# Fitting a nanobody to the strands of a DUF1653 protein

How does a binder grip a surface made largely of β-strands, where greasy side chains lie beside charged ones and backbone groups need hydrogen-bond partners? That is the problem posed by this site on a DUF1653 domain-containing protein.

Target sequence: MDVKLGKYCHFKGAEYEVIGVAKHSETQEELVIYKALHDSALWARPKTMFLEKVTKDGKTFPRFEYISS

Starting nanobody: QVQLQESGGGLVQAGGSLRLSCAASGRTSSILLMGWFRQAPGKEREFVATIFWESGDTYYTDSVKGRFTISRDNAKNTVYLQMNSLKPDDTAVYYCAAFQIKVEGGEPVQAKQYWGQGTQVTVSS

In silico complex, binder last:
């Protein structure tokens, strides 16, 4: 599954910007590289965890929801 | 430890071009990506562009798309920012950044970040 680059909303409301996906050279795991909006710190998380769904009150929704490019 | 040295800043008229360079030295073998940020007077440092070291994939902030191009020379451990069609709003100190990541058990990991000292770009109208 492809991760679209651009702005996302975390299910708790904060906005992030995905700037790319990298492959870890040792594990071959794909890592989503992202930052909080207006922040220079970069974070990485496994692609599968970035794409996870969250269940709350019987509803299932994405942990990170794509907003725009 | 990674050291970054920027060059290529200066004064240029609106519509003009500049090419920034950033040479990386030290323990560069684990750099995941490099990029450029900028900070105008009285504003927060903002993202400009990145390039992924292995894939060459790039990403740009909206305000520079189509005008700026980031590129790399792996043999020289150097990234470049070609800035065309410059506008007064591009006036800022431009910082080169390098990012290293070590994977730790599935938790989100903040990249280890290295910064250059910055190079001034001034665009006069």
């Amino acid at each position: 599954m492809d991760v679209k680059l651009g702005k996302y909303c975390h299910f708790k409301g904060a906005e992030y910007e995905v700037i790319g996906v990298a492959k870890h050279s040792e594990t071959q795991e794909e890592l989503v590289i992202y930052k909080a909006l207006h922040d220079s710190a970069l974070w990485a998380r496994p692609k599968t965890m970035f794409l996870e769904k969250v269940t709350k009150d019987g509803k299932t929704f994405p942990r990170f929801e794509y907003i725009s490019s | 430890q990674v050291q970054l040295q920027e060059s290529g800043g200066g004064l240029v008229q609106a519509g003009g071009s500049l090419r920034l360079s950033c040479a990386a030295s030290g323990r560069t073998s684990s750099i995941l990506l490099m990029g450029w940020f900028r900070q105008a007077p009285g504003k927060e440092r903002e993202f400009v562009a990145t390039i992924f070291w292995e894939s060459g994939d790039t990403y740009y902030t909206d305000s520079v798309k189509g005008r700026f191009t980031i590129s790399r020379d792996n043999a020289k451990n150097t990234v470049y920012l070609q800035m065309n069609s410059l506008k007064p709003d591009d006036t800022a100190v431009y910082y080169c950044a390098a990012f290293q990541i070590k994977v730790e058990g599935g938790e989100p990991v903040q990249a280890k970040q290295y910064w250059g000292q910055g190079t001034q770009v001034t665009v006069s109208s």

All structures and changes in binding here come from prediction, with nothing measured. Each variant is built on and compared with the parent sequence, the best design up to that point. Numbering is sequential along each chain and follows no antibody scheme.

## CDR2 and the strand around target Ile19

The first variant is Phe52Tyr/Tyr59Asn/Val103His. In the parent, Phe52 covers target Ile19, Gly20, Ala22 and Ile33. Tyr59 lies against target Leu5, Glu17 and Ile19, hydrogen-bonding to the glutamate, and Val103 meets target His24 and Leu31. The variant is a far poorer predicted binder, with no reliable pose. Added polarity at hydrophobic contacts may be responsible, though no single replacement can be blamed.

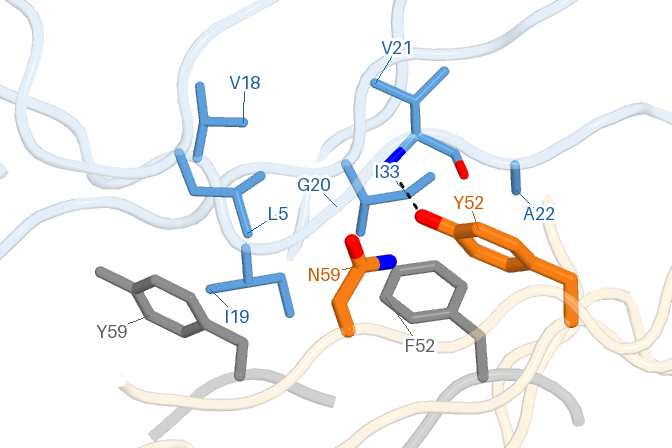
Phe52Tyr and Tyr59Asn near target Leu5, Ile19, Ala22 and Ile33, with old side chains gray, new ones orange and target residues blue. In every panel, a dashed line is a polar contact in that particular model; only those that persist from model to model count as bonds in the text.

Phe52Leu alone changes the ring over target Ile19, Gly20, Ala22 and Ile33. It is predicted to be strongly deleterious, and the complex cannot be modelled with confidence. These small or aliphatic target residues probably suit a broad, flat ring better than a branched leucine.

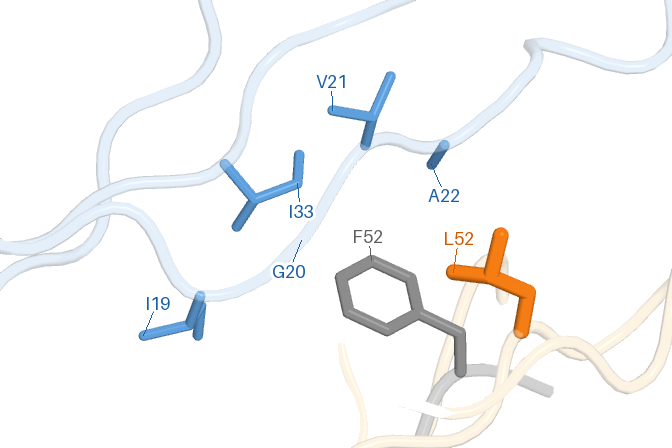
Phe52Leu beside target Ile19, Gly20, Ala22 and Ile33.

## CDR3 and its neighbors along target Leu42 to Pro46

Ile101Leu/Gly105Thr/Val109Thr alters CDR3. Ile101 touches target Ala44, Val109 makes a backbone hydrogen bond with that alanine, and Gly105 has no stable partner. The variant is predicted to bind better and becomes the parent. Local contacts stay much the same, so they do not explain the gain. Elsewhere, binder Asp62 forms a salt bridge with target Lys7, and binder Pro108 reaches target Met49.

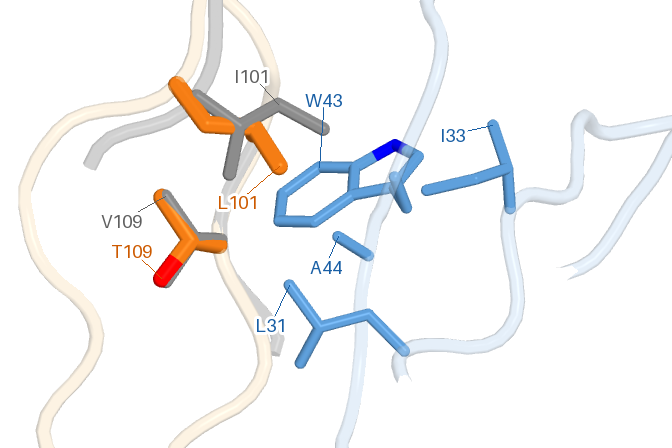
Ile101Leu and Val109Thr near target Leu31, Ile33, Trp43 and Ala44.

In Thr50Ser/Phe52Leu/Phe99Tyr, the original Thr50 grazes target Ile19, Phe52 covers its hydrophobic patch, and Phe99 rests on target Leu42. This combination is expected to hurt badly, and no dependable pose emerges. Phe52Leu could account for that alone, so we learn little about the other two.

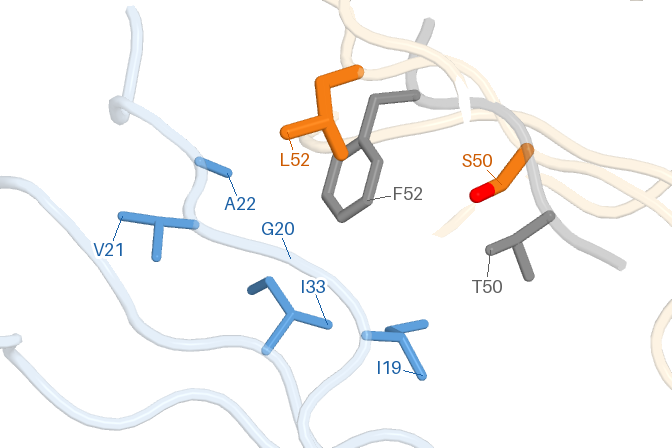
Phe52Leu and Thr50Ser near target Ile19, Gly20, Ala22 and Ile33.

Lys102Pro/Gly106Lys replaces peripheral residues: Lys102 brushes target His24, and Gly106 skims target Pro46 and Met49. The result is a better predicted binder and is carried forward. The new side chains make equally faint contacts. Proline may steady the loop, but the contacts offer no explanation.

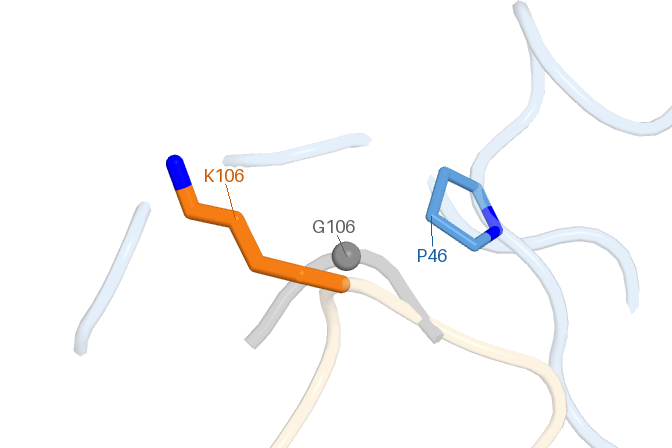
Gly106Lys beside target Pro46.

Next comes Pro108Val/Thr109Phe/Gln110Phe. Pro108 sits against target Arg45 and Met49, Thr109 bonds to the backbone of target Ala44, and Gln110 touches target Ala41 and Trp43. The variant is predicted to bind much worse. The pose shifts, with Val108 and Phe110 on target Trp43 and Phe109 along target Ala44 to Pro46. The backbone bond disappears, suggesting that extra hydrophobic bulk cannot make up for disturbed strand pairing.

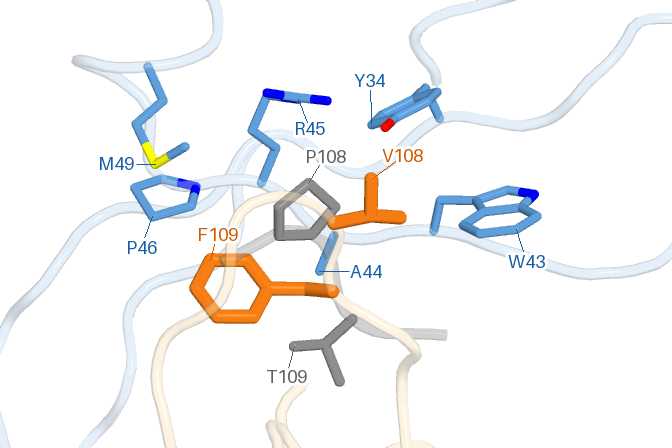
Thr109Phe and Pro108Val near target Trp43, Ala44, Arg45 and Met49.

Tyr59Asn/Phe99Met/Pro108Val spans both loops. Tyr59 contacts target Leu5, Gly6, Glu17 and Ile19, Phe99 meets target Leu42, and Pro108 meets target Arg45 and Met49. Together the replacements are predicted to be highly deleterious. In a shifted pose, Asn59 bonds to the backbone of target Ile19, Met99 touches target Ile33, Leu42 and Trp43, and Val108 moves to target Leu31 and Pro46. These contacts apparently do not compensate for the old ones.

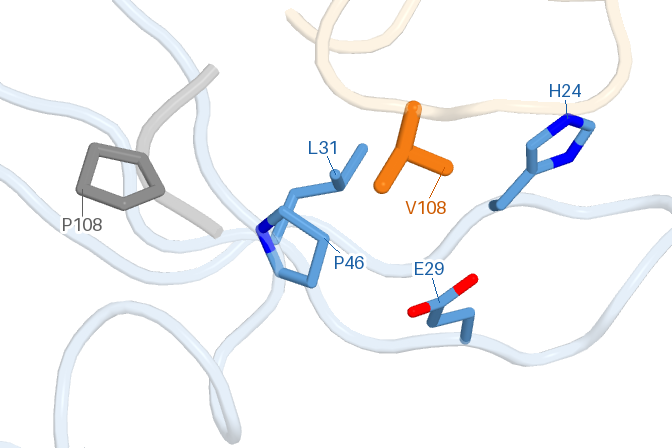
Pro108Val near target His24, Glu29, Leu31 and Pro46, with the old binder superimposed on the new pose.

## Contacts at target Glu17, Glu29 and Leu42

Tyr59Leu isolates the side chain that spans target Leu5, Gly6 and Ile19 and hydrogen-bonds to Glu17. It gives a much poorer predicted binder, without a trustworthy pose. Leucine keeps the hydrophobic character but lacks the ring and hydroxyl, so greasiness alone seems insufficient.

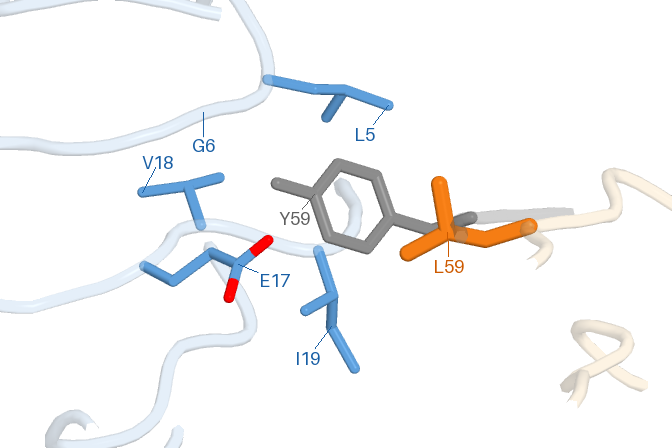
Tyr59Leu beside target Leu5, Gly6, Glu17 and Ile19.

Leu101Asn/Glu107Asp/Pro108Met changes a leucine touching target Ala44, a glutamate grazing target Ala44, Pro46 and Met49, and the proline against target Arg45 and Met49. The set is expected to hurt. Asn101 turns toward target His24 and hydrogen-bonds to Ser25, Asp107 stays peripheral, and Met108 moves to target Tyr34 and Trp43. The new polar bonds may not repay the lost packing.

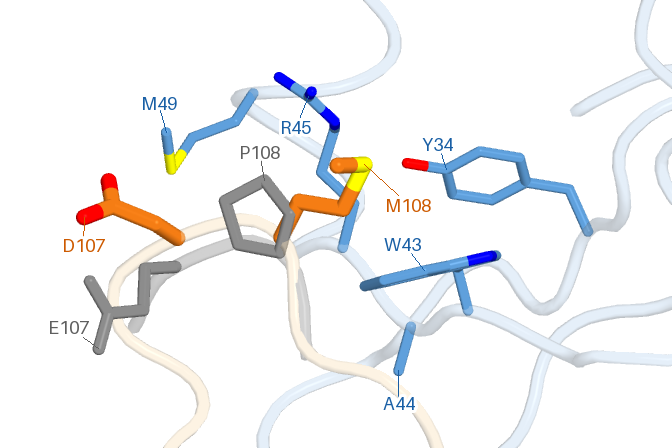
Pro108Met and Glu107Asp near target Tyr34, Trp43, Arg45 and Met49.

Ala111Leu enlarges a residue that touches target Leu42 and hydrogen-bonds to its backbone. It is predicted to be beneficial and joins the parent sequence. Leu111 preserves both interactions, while binder Leu101 moves from target Ala44 to His24 and Leu31. The larger side chain plausibly buries more hydrophobic surface without upsetting the strand pairing.

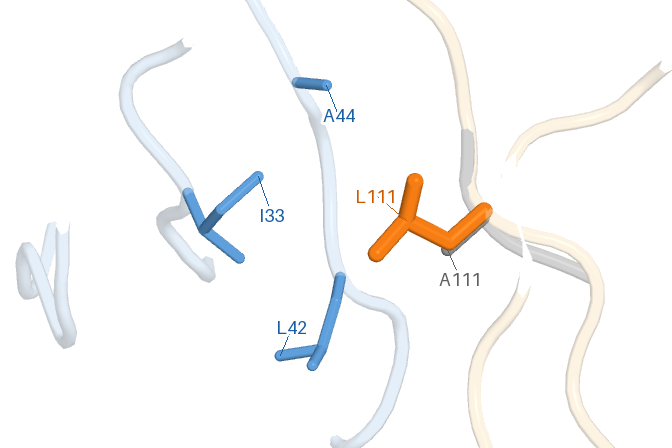
Ala111Leu near target Ile33, Leu42 and Ala44.

In Gln100Glu/Lys106Thr/Glu107Arg, neither Gln100 nor Lys106 has a lasting contact in the current parent. Glu107 lies against target Pro46 and Met49, close to the like charge of target Glu29. This variant is predicted to bind better and is adopted. Glu100 remains free, Thr106 and Arg107 touch the target lightly, and binder Thr105 settles against target His24 and Leu31. Relief of charge repulsion is a reasonable explanation, although Glu107Arg is not tested alone.

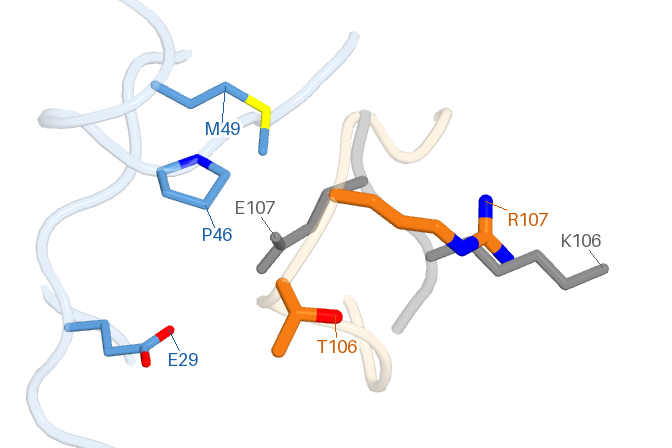
Glu107Arg and Lys106Thr near target Glu29, Pro46 and Met49.

## Side chains on either side of the hydrophobic patch

Tyr59Asp replaces the ring that lies over target Leu5, Gly6 and Ile19 and bonds to Glu17. The variant is a poorer predicted binder. Asp59 loses that packing and brings a negative charge near the glutamate, and both effects probably contribute.

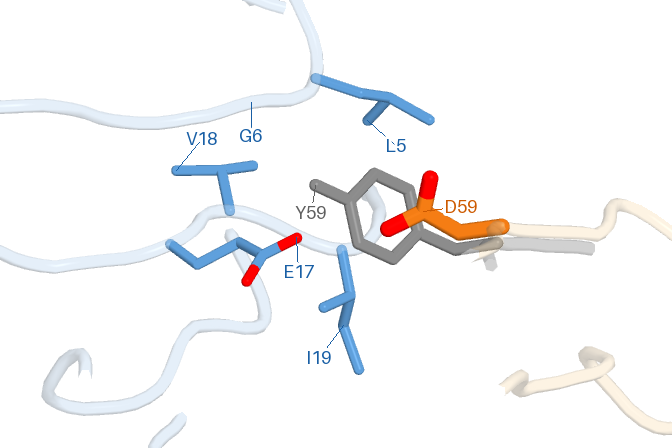
Tyr59Asp beside target Leu5, Gly6, Glu17 and Ile19.

Thr109Val/Gln110Pro alters the residue paired with the backbone of target Ala44 and its neighbor on target Ala41 and Trp43. The pair is predicted to be neutral, so the parent stays. Val109 keeps the backbone bond and Pro110 still touches the tryptophan, which suggests some freedom of side chain while the pairing holds.

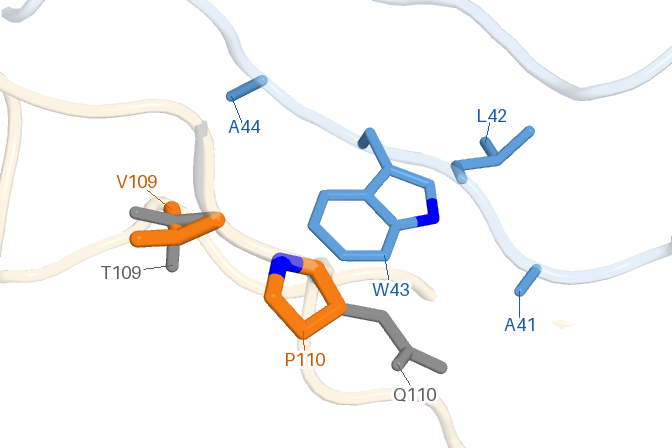
Thr109Val and Gln110Pro along target Ala41 to Ala44.

Tyr59Val puts a small branched residue in place of the tyrosine contacting target Leu5, Gly6, Glu17 and Ile19. It is predicted to bind worse. Val59 retains only target Ile19, presumably being too short to span the site. The contacts do not explain why leucine fares worse still.

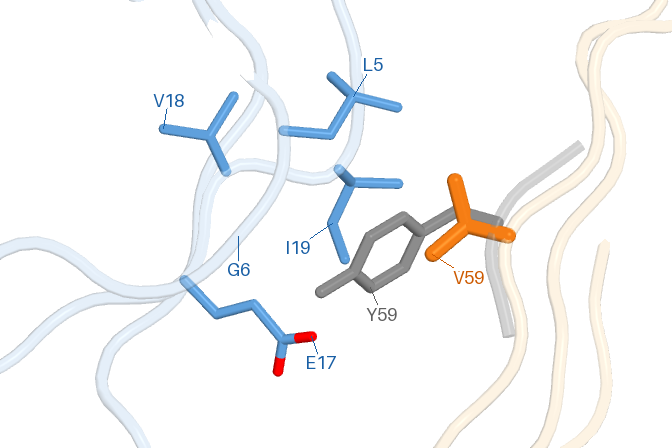
Tyr59Val beside target Leu5, Gly6, Glu17 and Ile19.

Leu33Ile reshapes a CDR1 side chain resting on target Leu42. Predicted binding is essentially unchanged, and the replacement is not kept. The new isoleucine holds that contact and also reaches the target's own Ile33, so either aliphatic shape seems to fit.

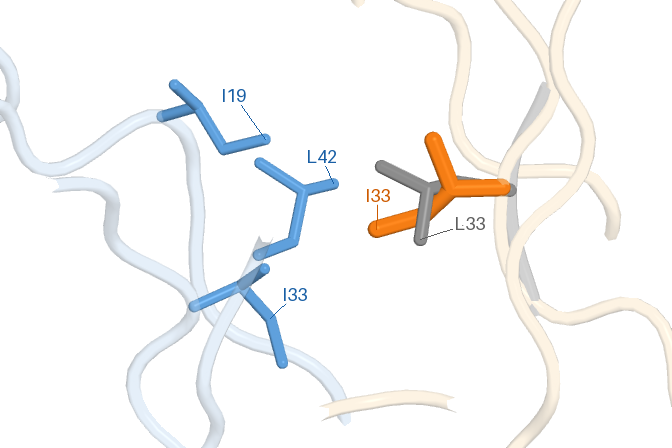
Binder Leu33Ile near target Ile19, Ile33 and Leu42.

Phe52Leu/Tyr59Phe/Thr109Asp changes the ring on target Gly20, Ala22 and Ile33, the tyrosine bonded to target Glu17, and the threonine paired with target Ala44. The combination is predicted to be deleterious. Leu52 keeps only target Ala22. Phe59 retains most of the tyrosine's packing but loses its hydrogen bond, while Asp109 maintains the backbone bond. The CDR2 losses are the likelier cause, though their shares cannot be separated.

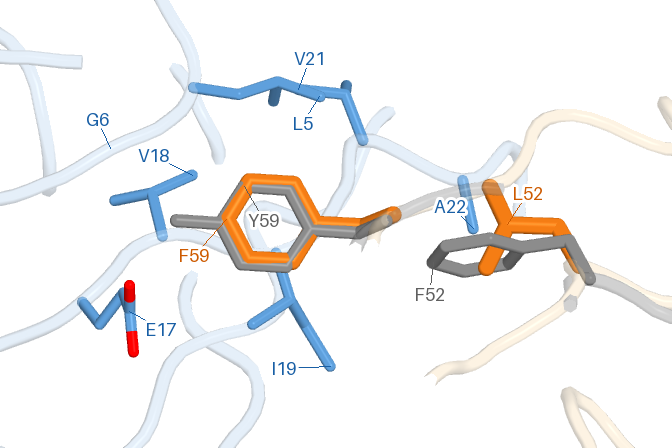
Tyr59Phe and Phe52Leu near target Leu5, Glu17, Ile19 and Ala22.

## What this target wants

The best design is the parent that emerges from Gln100Glu/Lys106Thr/Glu107Arg. It has a confidently modelled interface and is a far better predicted binder than the start, with every change in CDR3.

Final sequence: QVQLQESGGGLVQAGGSLRLSCAASGRTSSILLMGWFRQAPGKEREFVATIFWESGDTYYTDSVKGRFTISRDNAKNTVYLQMNSLKPDDTAVYYCAAFELPVETTRPTQLKQYWGQGTQVTVSS

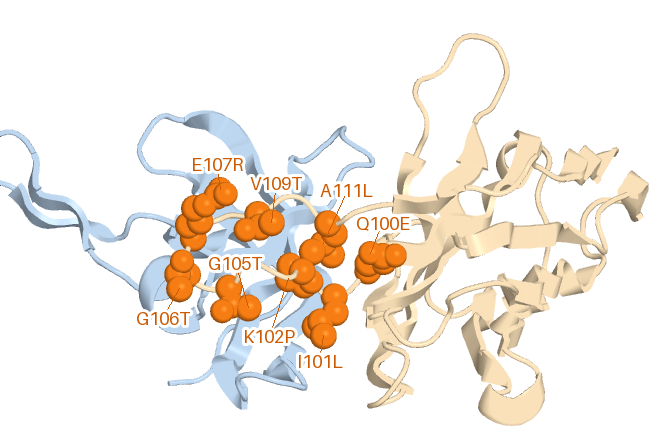
The final complex, with the target pale blue, the binder pale orange and side chains that differ from the start as orange spheres.

The predictions favor two aromatic anchors in CDR2: Phe52 over target Gly20, Ala22 and Ile33, and Tyr59 across target Leu5 and Ile19 with a hydrogen bond to Glu17. In CDR3, they favor backbone pairing of positions 109 and 111 with target Ala44 and Leu42. Leucine beats alanine at 111, where it joins binder Phe99 and an aliphatic residue at 33 around target Leu42. Binder Leu101, Pro102 and Thr105 cover target His24 and Leu31, and binder Asp62 pairs with target Lys7.

The predictions argue against shrinking either CDR2 anchor, placing acidic side chains near target Glu17 or probably Glu29, and adding bulk that disrupts the backbone pairing. Pro108 also looks worth keeping against target Arg45 and Met49, although it is only ever replaced alongside other residues.